Mutations in a minibinder against a DUF1259 protein

The target is a DUF1259 domain-containing protein from Bacillota.

Target sequence: MRDFCEICDEFAEILGADILSTDNDVCTVTFMRNIRAEILGRRTRSPLALSALFSFESPDRNGRTLNLGETVILQSEINDFISALRERGILVTALHNHWLFDNPRLMYIHFESIDRPLDFARKVAEALRVLRR

Starting minibinder: LRLRDVIKSFLLDLDEDGNIIIIVTILDQDANELAREIFDVSDLDADDLRNPRRRELLGFTVEIYATEDGFTVKVVDDDGRYMVVHFHVR

Here is the predicted structure of the unmutated complex.
Amino acid sequence: MRDFCEICDEFAEILGADILSTDNDVCTVTFMRNIRAEILGRRTRSPLALSALFSFESPDRNGRTLNLGETVILQSEINDFISALRERGILVTALHNHWLFDNPRLMYIHFESIDRPLDFARKVAEALRVLRR
Amino acid sequence: LRLRDVIKSFLLDLDEDGNIIIIVTILDQDANELAREIFDVSDLDADDLRNPRRRELLGFTVEIYATEDGFTVKVVDDDGRYMVVHFHVR
Repeated sequence: MRDFCEICDEFAEILGADILSTDNDVCTVTFMRNIRAEILGRRTRSPLALSALFSFESPDRNGRTLNLGETVILQSEINDFISALRERGILVTALHNHWLFDNPRLMYIHFESIDRPLDFARKVAEALRVLRR
Repeated sequence: LRLRDVIKSFLLDLDEDGNIIIIVTILDQDANELAREIFDVSDLDADDLRNPRRRELLGFTVEIYATEDGFTVKVVDDDGRYMVVHFHVR
């Protein structure tokens, strides 16, 4: 039996991320993007503003999971990142901001798939290469 | 069109008069704009959830509700599938 914890560790490693939670059989991993930004004129280092998050859950009998991802993204990065995800069969679902008074403008993109979790992780890791770290 | 066929883009912003607006843009999977609607939400009341700002956009129903700290946007397709986005103003 493939151990959920072993898969979650590898998922995090592939994405260059830390495990945030394994509660409720959901592997959730995160990293902070290196973006210098202000909200209300104040420098932010908050994970609420600057995080990427990825998860997998709900395996079927073939080991495919529901995979979710989201990340803060700069407007100049959006089109290339959408293309990189789409080329790899990952559905892009939403794109929005959260903060009204930010500088630079911080956008948040959401994406999803049904796929083997480590295949999703590798595909996303490749797509992340288009983002300036 | 169904929700899974499009990217839903939401931008919380201020217009030139300082009114709070939400710009809803529907994009295809190549990020080409298919439709856009600008909602002035300055007059929405968080205490009156029965009367959201509501428009149809490319066959989707867009509803916007004021909340205590911002706004919630709900987009519904013809099949009744929906998504929700929450914004924070304060």

Every structure here is computed, and every statement about binding is a prediction from a modeled interface, not a measurement.

1. On a budget that covers only improvements in binding, does the binder mutant I7L with S9V qualify? It does; predicted binding rises sharply. In the binder's first strand, Leu7 gives up isoleucine's contact with target Ile82 and lies against Val92, Thr93 and Ala94. Val9 rests on target Leu95, which serine only grazed, probably a better match for that hydrophobic side chain. Elsewhere, binder His88 and Val89 gain contact with target Leu100, while binder Leu14 leaves target Phe101. Both mutations are kept.

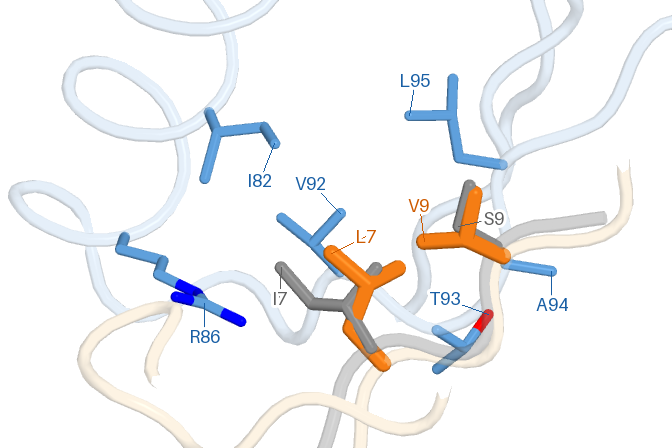
I7L and S9V near target Val92, Thr93, Ala94 and Leu95, with old side chains gray, new ones orange and target residues blue. Each close-up shows one of several predicted models, with close polar atoms joined by dashes; some don't hold up in repeat predictions, and the text doesn't count them.

2. Are L12V, F87Y and V89M together expected to enhance or reduce affinity? They are expected to reduce it greatly. In the best design so far, binder Leu12 and Val89 lean on target Leu100, and binder Phe87 on target Asn97 and His98. The mutant cannot be placed reliably, and no single mutation can be blamed.

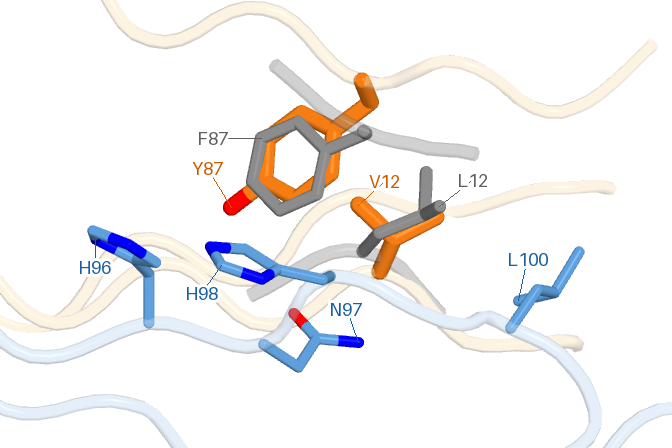
L12V and F87Y with target His96, Asn97, His98 and Leu100.

3. Is I20F worth pursuing for binding? No, it is predicted to bind far worse. Ile20, in the binder's second strand, meets target Leu100. With phenylalanine the binding arrangement becomes uncertain, perhaps because this spot depends on isoleucine's shape.

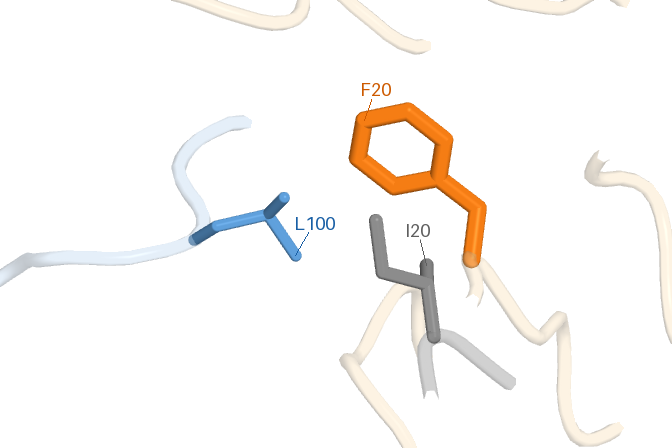
I20F beside target Leu100.

4. Does I20L earn a place in the budget? It does not; predicted binding falls steeply. Leucine matches isoleucine in size and hydrophobicity, yet the binder no longer settles convincingly against target Leu100. This suggests that where the side chain branches matters at position 20.

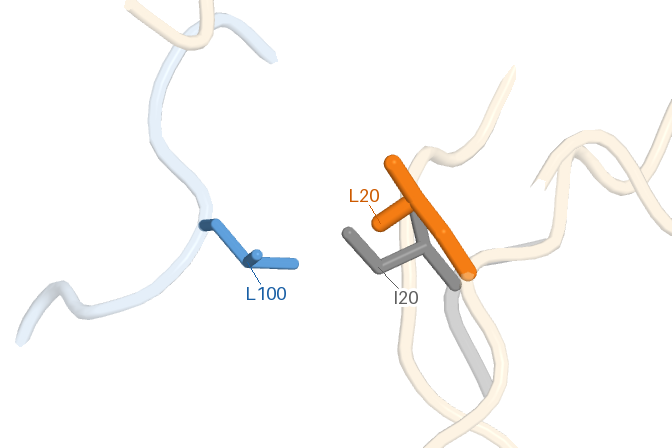
I20L beside target Leu100.

5. Should L12F with F87R raise or lower affinity? The pair is expected to lower it greatly, and yields no dependable complex. A rigid ring may crowd target Leu100 where binder Leu12 fits, or charged arginine may be a poor substitute for binder Phe87 against target Asn97 and His98.

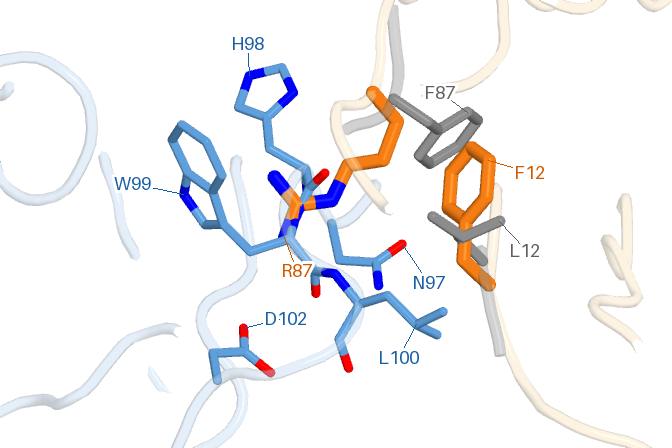
L12F and F87R laid onto the earlier design's pose, near target Asn97, His98, Trp99 and Leu100.

6. Is K8R a mutant to pursue? No, its modeled binding is much weaker. Binder Lys8 makes backbone hydrogen bonds with target Thr93 and Leu95, as paired strands do. Arginine preserves the charge and could offer the same backbone, so the contacts do not explain why the mutant's placement is unreliable.

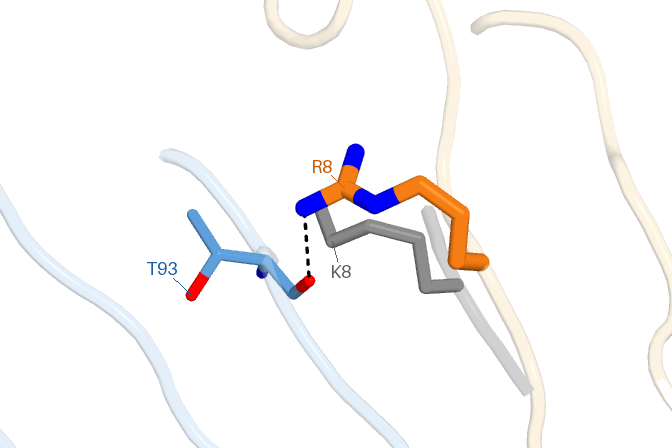
K8R next to target Thr93.

7. If only stronger binders are funded, does V85E make the cut? No, predicted binding drops a long way. Val85, in the binder's seventh strand, sits against target His96. The mutant has no trustworthy pose; plausibly, a long, charged glutamate does not suit a space that holds a compact, nonpolar valine.

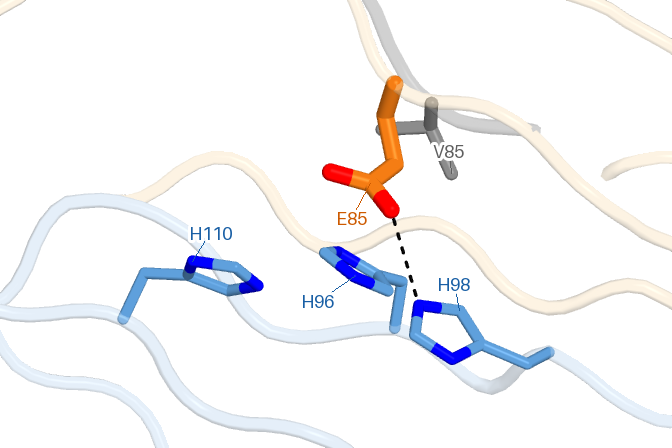
V85E with target His96, His98 and His110.

8. Is V6I with Q29E likely to enhance affinity or reduce it? A large reduction is expected. Both lie in binder loops: Val6 skims target Val92 and Thr93, and Gln29 has a backbone hydrogen bond to target Arg86. Glutamate might seem a natural partner for arginine, but no clear complex emerges, and the two effects cannot be separated.

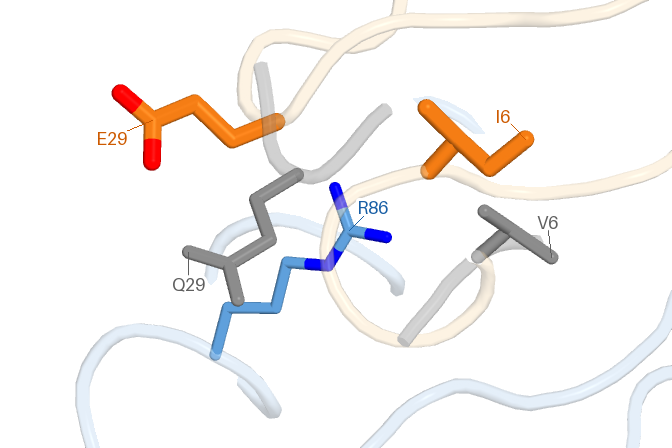
Q29E and V6I, shown with target Arg86.

9. Does V6L deserve follow-up? No, it is predicted to bind worse. Leucine, like valine, only brushes target Val92 and Thr93, while binder Leu11 loses its contact with target Asn97. The cost may therefore come indirectly, from a shift along the first strand.

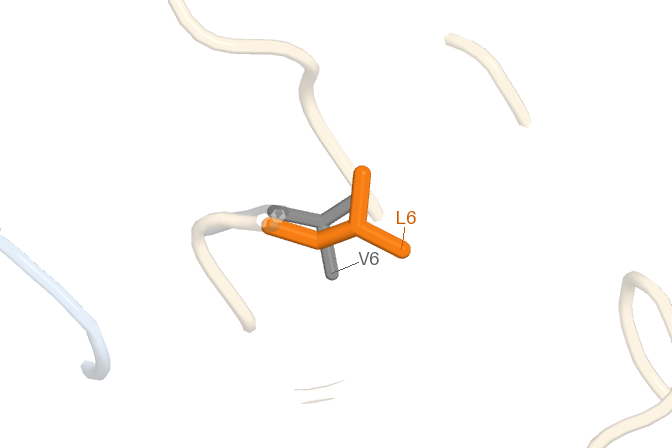
V6L, with no target residue close enough to be drawn.

10. Does R4L with I20L justify spending on it? It does not; computed binding is far lower, and the binder's position is in doubt. Binder Arg4, in a loop, has only a glancing contact with target Glu112. I20L, beside target Leu100, is damaging alone and could account for the result.

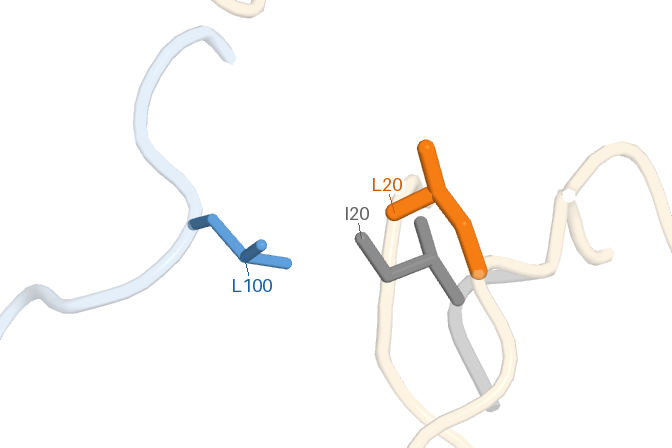
I20L and the neighboring target Leu100.

11. Is D13F expected to strengthen or weaken binding? It is expected to weaken it greatly. Asp13, in the binder's first strand, forms a salt bridge with target Arg105. The mutant cannot be positioned with confidence, possibly because a bulky ring arrives and nothing replaces that polar interaction.

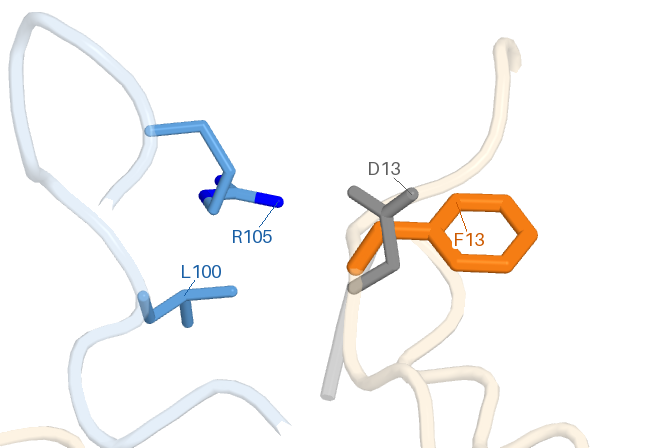
D13F with target Leu100 and Arg105.

12. Is A31G worth taking further? Yes, it is predicted to bind better, and it becomes the best design so far. This binder loop position hardly reaches target Arg86 before or after, so contacts do not explain the gain. Glycine may let the loop adopt a more comfortable conformation.

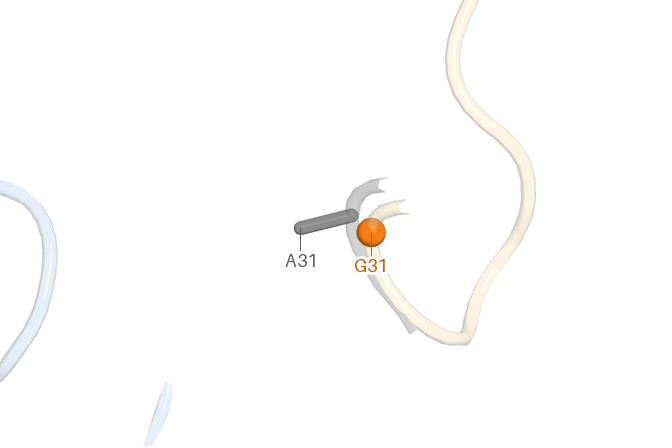
A31G, with no target residue near enough to show.

13. With funds only for better binding, does V6N with H88I qualify? No, predicted binding declines sharply, leaving no reliable pose. Binder Val6 is peripheral, but binder His88 pairs its backbone with target His98 and Leu100 and lies against Trp99. Isoleucine may disturb that arrangement, although V6N could also contribute.

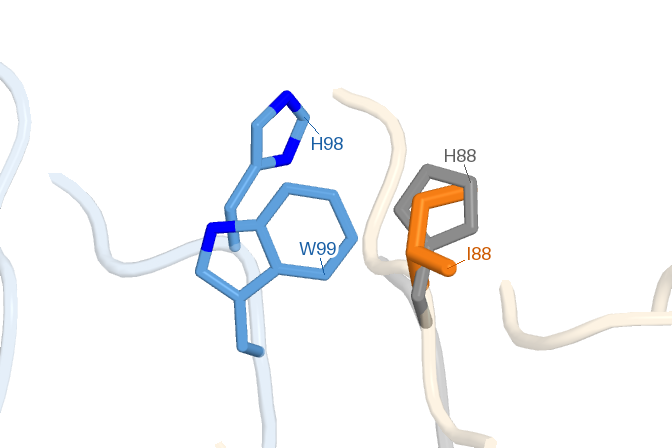
H88I laid onto the earlier design's pose, beside target His98 and Trp99.

14. Would V85Y enhance or reduce affinity? It is expected to reduce it substantially. As with glutamate, replacing the binder's valine against target His96 leaves the complex uncertain. Both replacements are larger and more polar, which points to a need for a small hydrophobic residue.

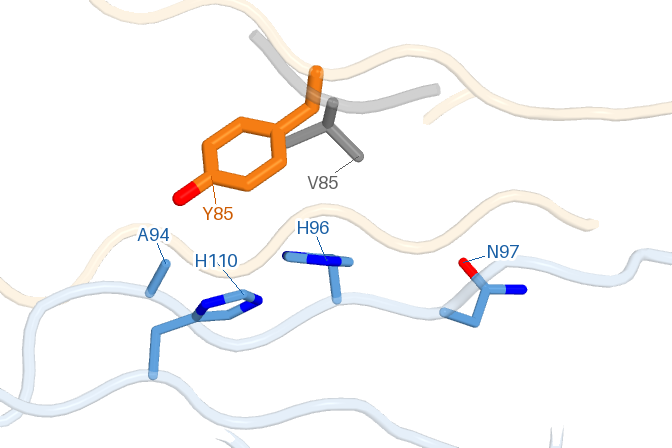
V85Y among target Ala94, His96, Asn97 and His110.

15. Is the reversion L7I worth pursuing? No, it is modeled to bind worse. Binder Ile7 keeps target Val92 but loses Thr93 and Ala94, and a regained salt bridge between binder Asp30 and target Arg86 does not compensate. This isolates a benefit of Leu7, probably its broader coverage of the target strand.

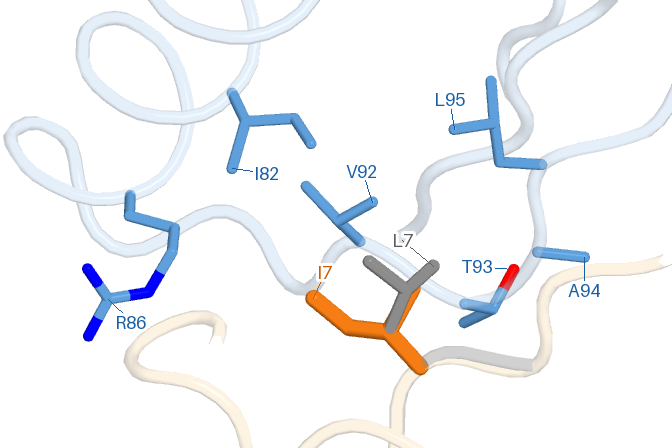
L7I near target Ile82, Val92, Thr93 and Ala94.

16. Does the combination of L11Y, D13T and V75I merit a share of the budget? It does; predicted binding goes up, and all three are kept. Binder Tyr11 retains leucine's contacts with target Asn97 and Met107, and adds packing and a hydrogen bond with Arg105. That may offset the salt bridge to Arg105 lost with D13T. Binder position 75 has no lasting target contact either way. Meanwhile, binder Met83 gains contact with target Ala94, and binder Phe10 loses its backbone bond to target Asn97. No one mutation can take the credit.

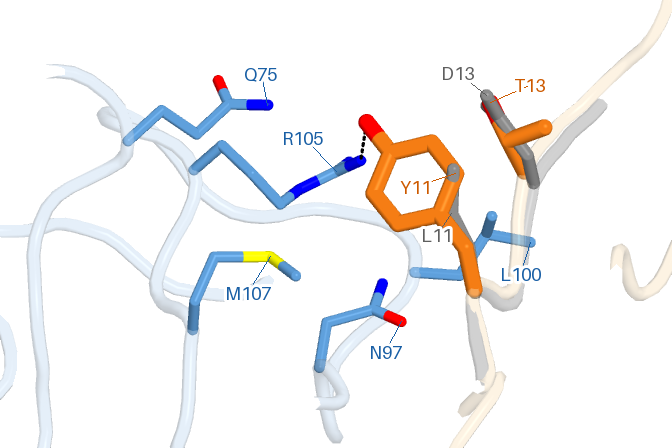
L11Y and D13T with target Asn97, Leu100, Arg105 and Met107.

17. Is M83F expected to raise or lower affinity? It is expected to raise it, and the mutation is kept. In the binder's seventh strand, methionine touches target Ala94, whereas phenylalanine also reaches His96 and His110. Its broad, flat ring likely complements those histidines.

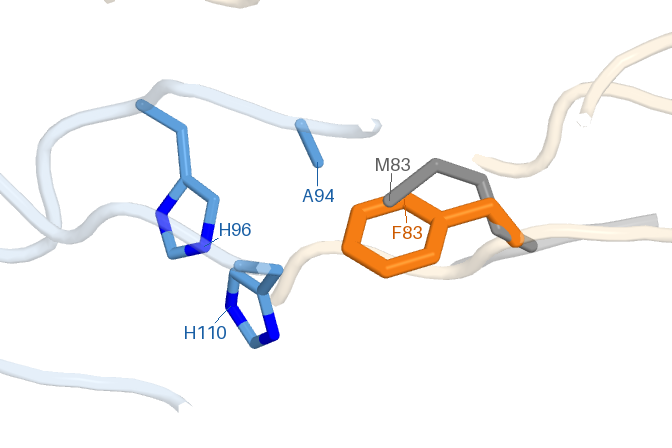
M83F with target Ala94, His96 and His110.

The best design overall carries I7L, S9V, L11Y, D13T, A31G, V75I and M83F. Its interface is modeled with confidence, and it is predicted to bind far better than the start.

Final sequence: LRLRDVLKVFYLTLDEDGNIIIIVTILDQDGNELAREIFDVSDLDADDLRNPRRRELLGFTVEIYATEDGFTVKIVDDDGRYFVVHFHVR

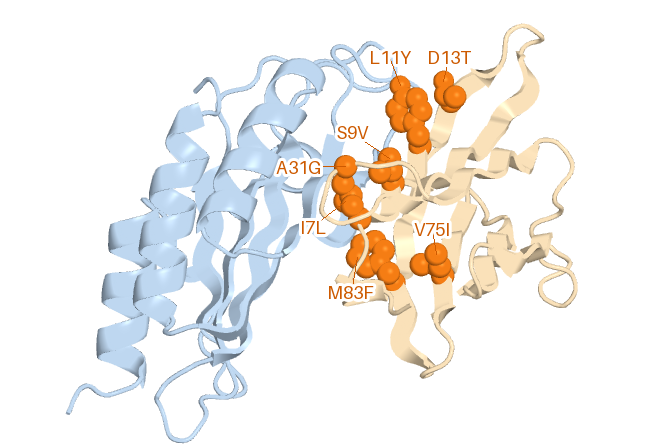
The final complex, with the target pale blue, the binder pale orange and side chains that differ from the start as orange spheres.

The predictions favor a binder that hydrogen-bonds its backbone along the target stretch from Thr93 to Leu100, using binder Lys8, Phe10 and Leu12 in the first strand and His86 and His88 in the seventh. On that framework, they favor leucine at 7 over target Val92 to Ala94, phenylalanine at 83 by target His96 and His110, and glycine at loop position 31. Binder Val9 on target Leu95 and binder Tyr11 on target Arg105 also appear suitable, though neither is tested alone.

The predictions also favor keeping binder Ile20 against target Leu100, compact Val85 against target His96, and the binder's Lys8 and Val6. Combined mutations suggest, less firmly, keeping binder Leu12, Phe87 and His88. They disfavor larger polar residues at 85, phenylalanine at 13 or 20, and treating leucine and isoleucine as interchangeable at 7 or 20.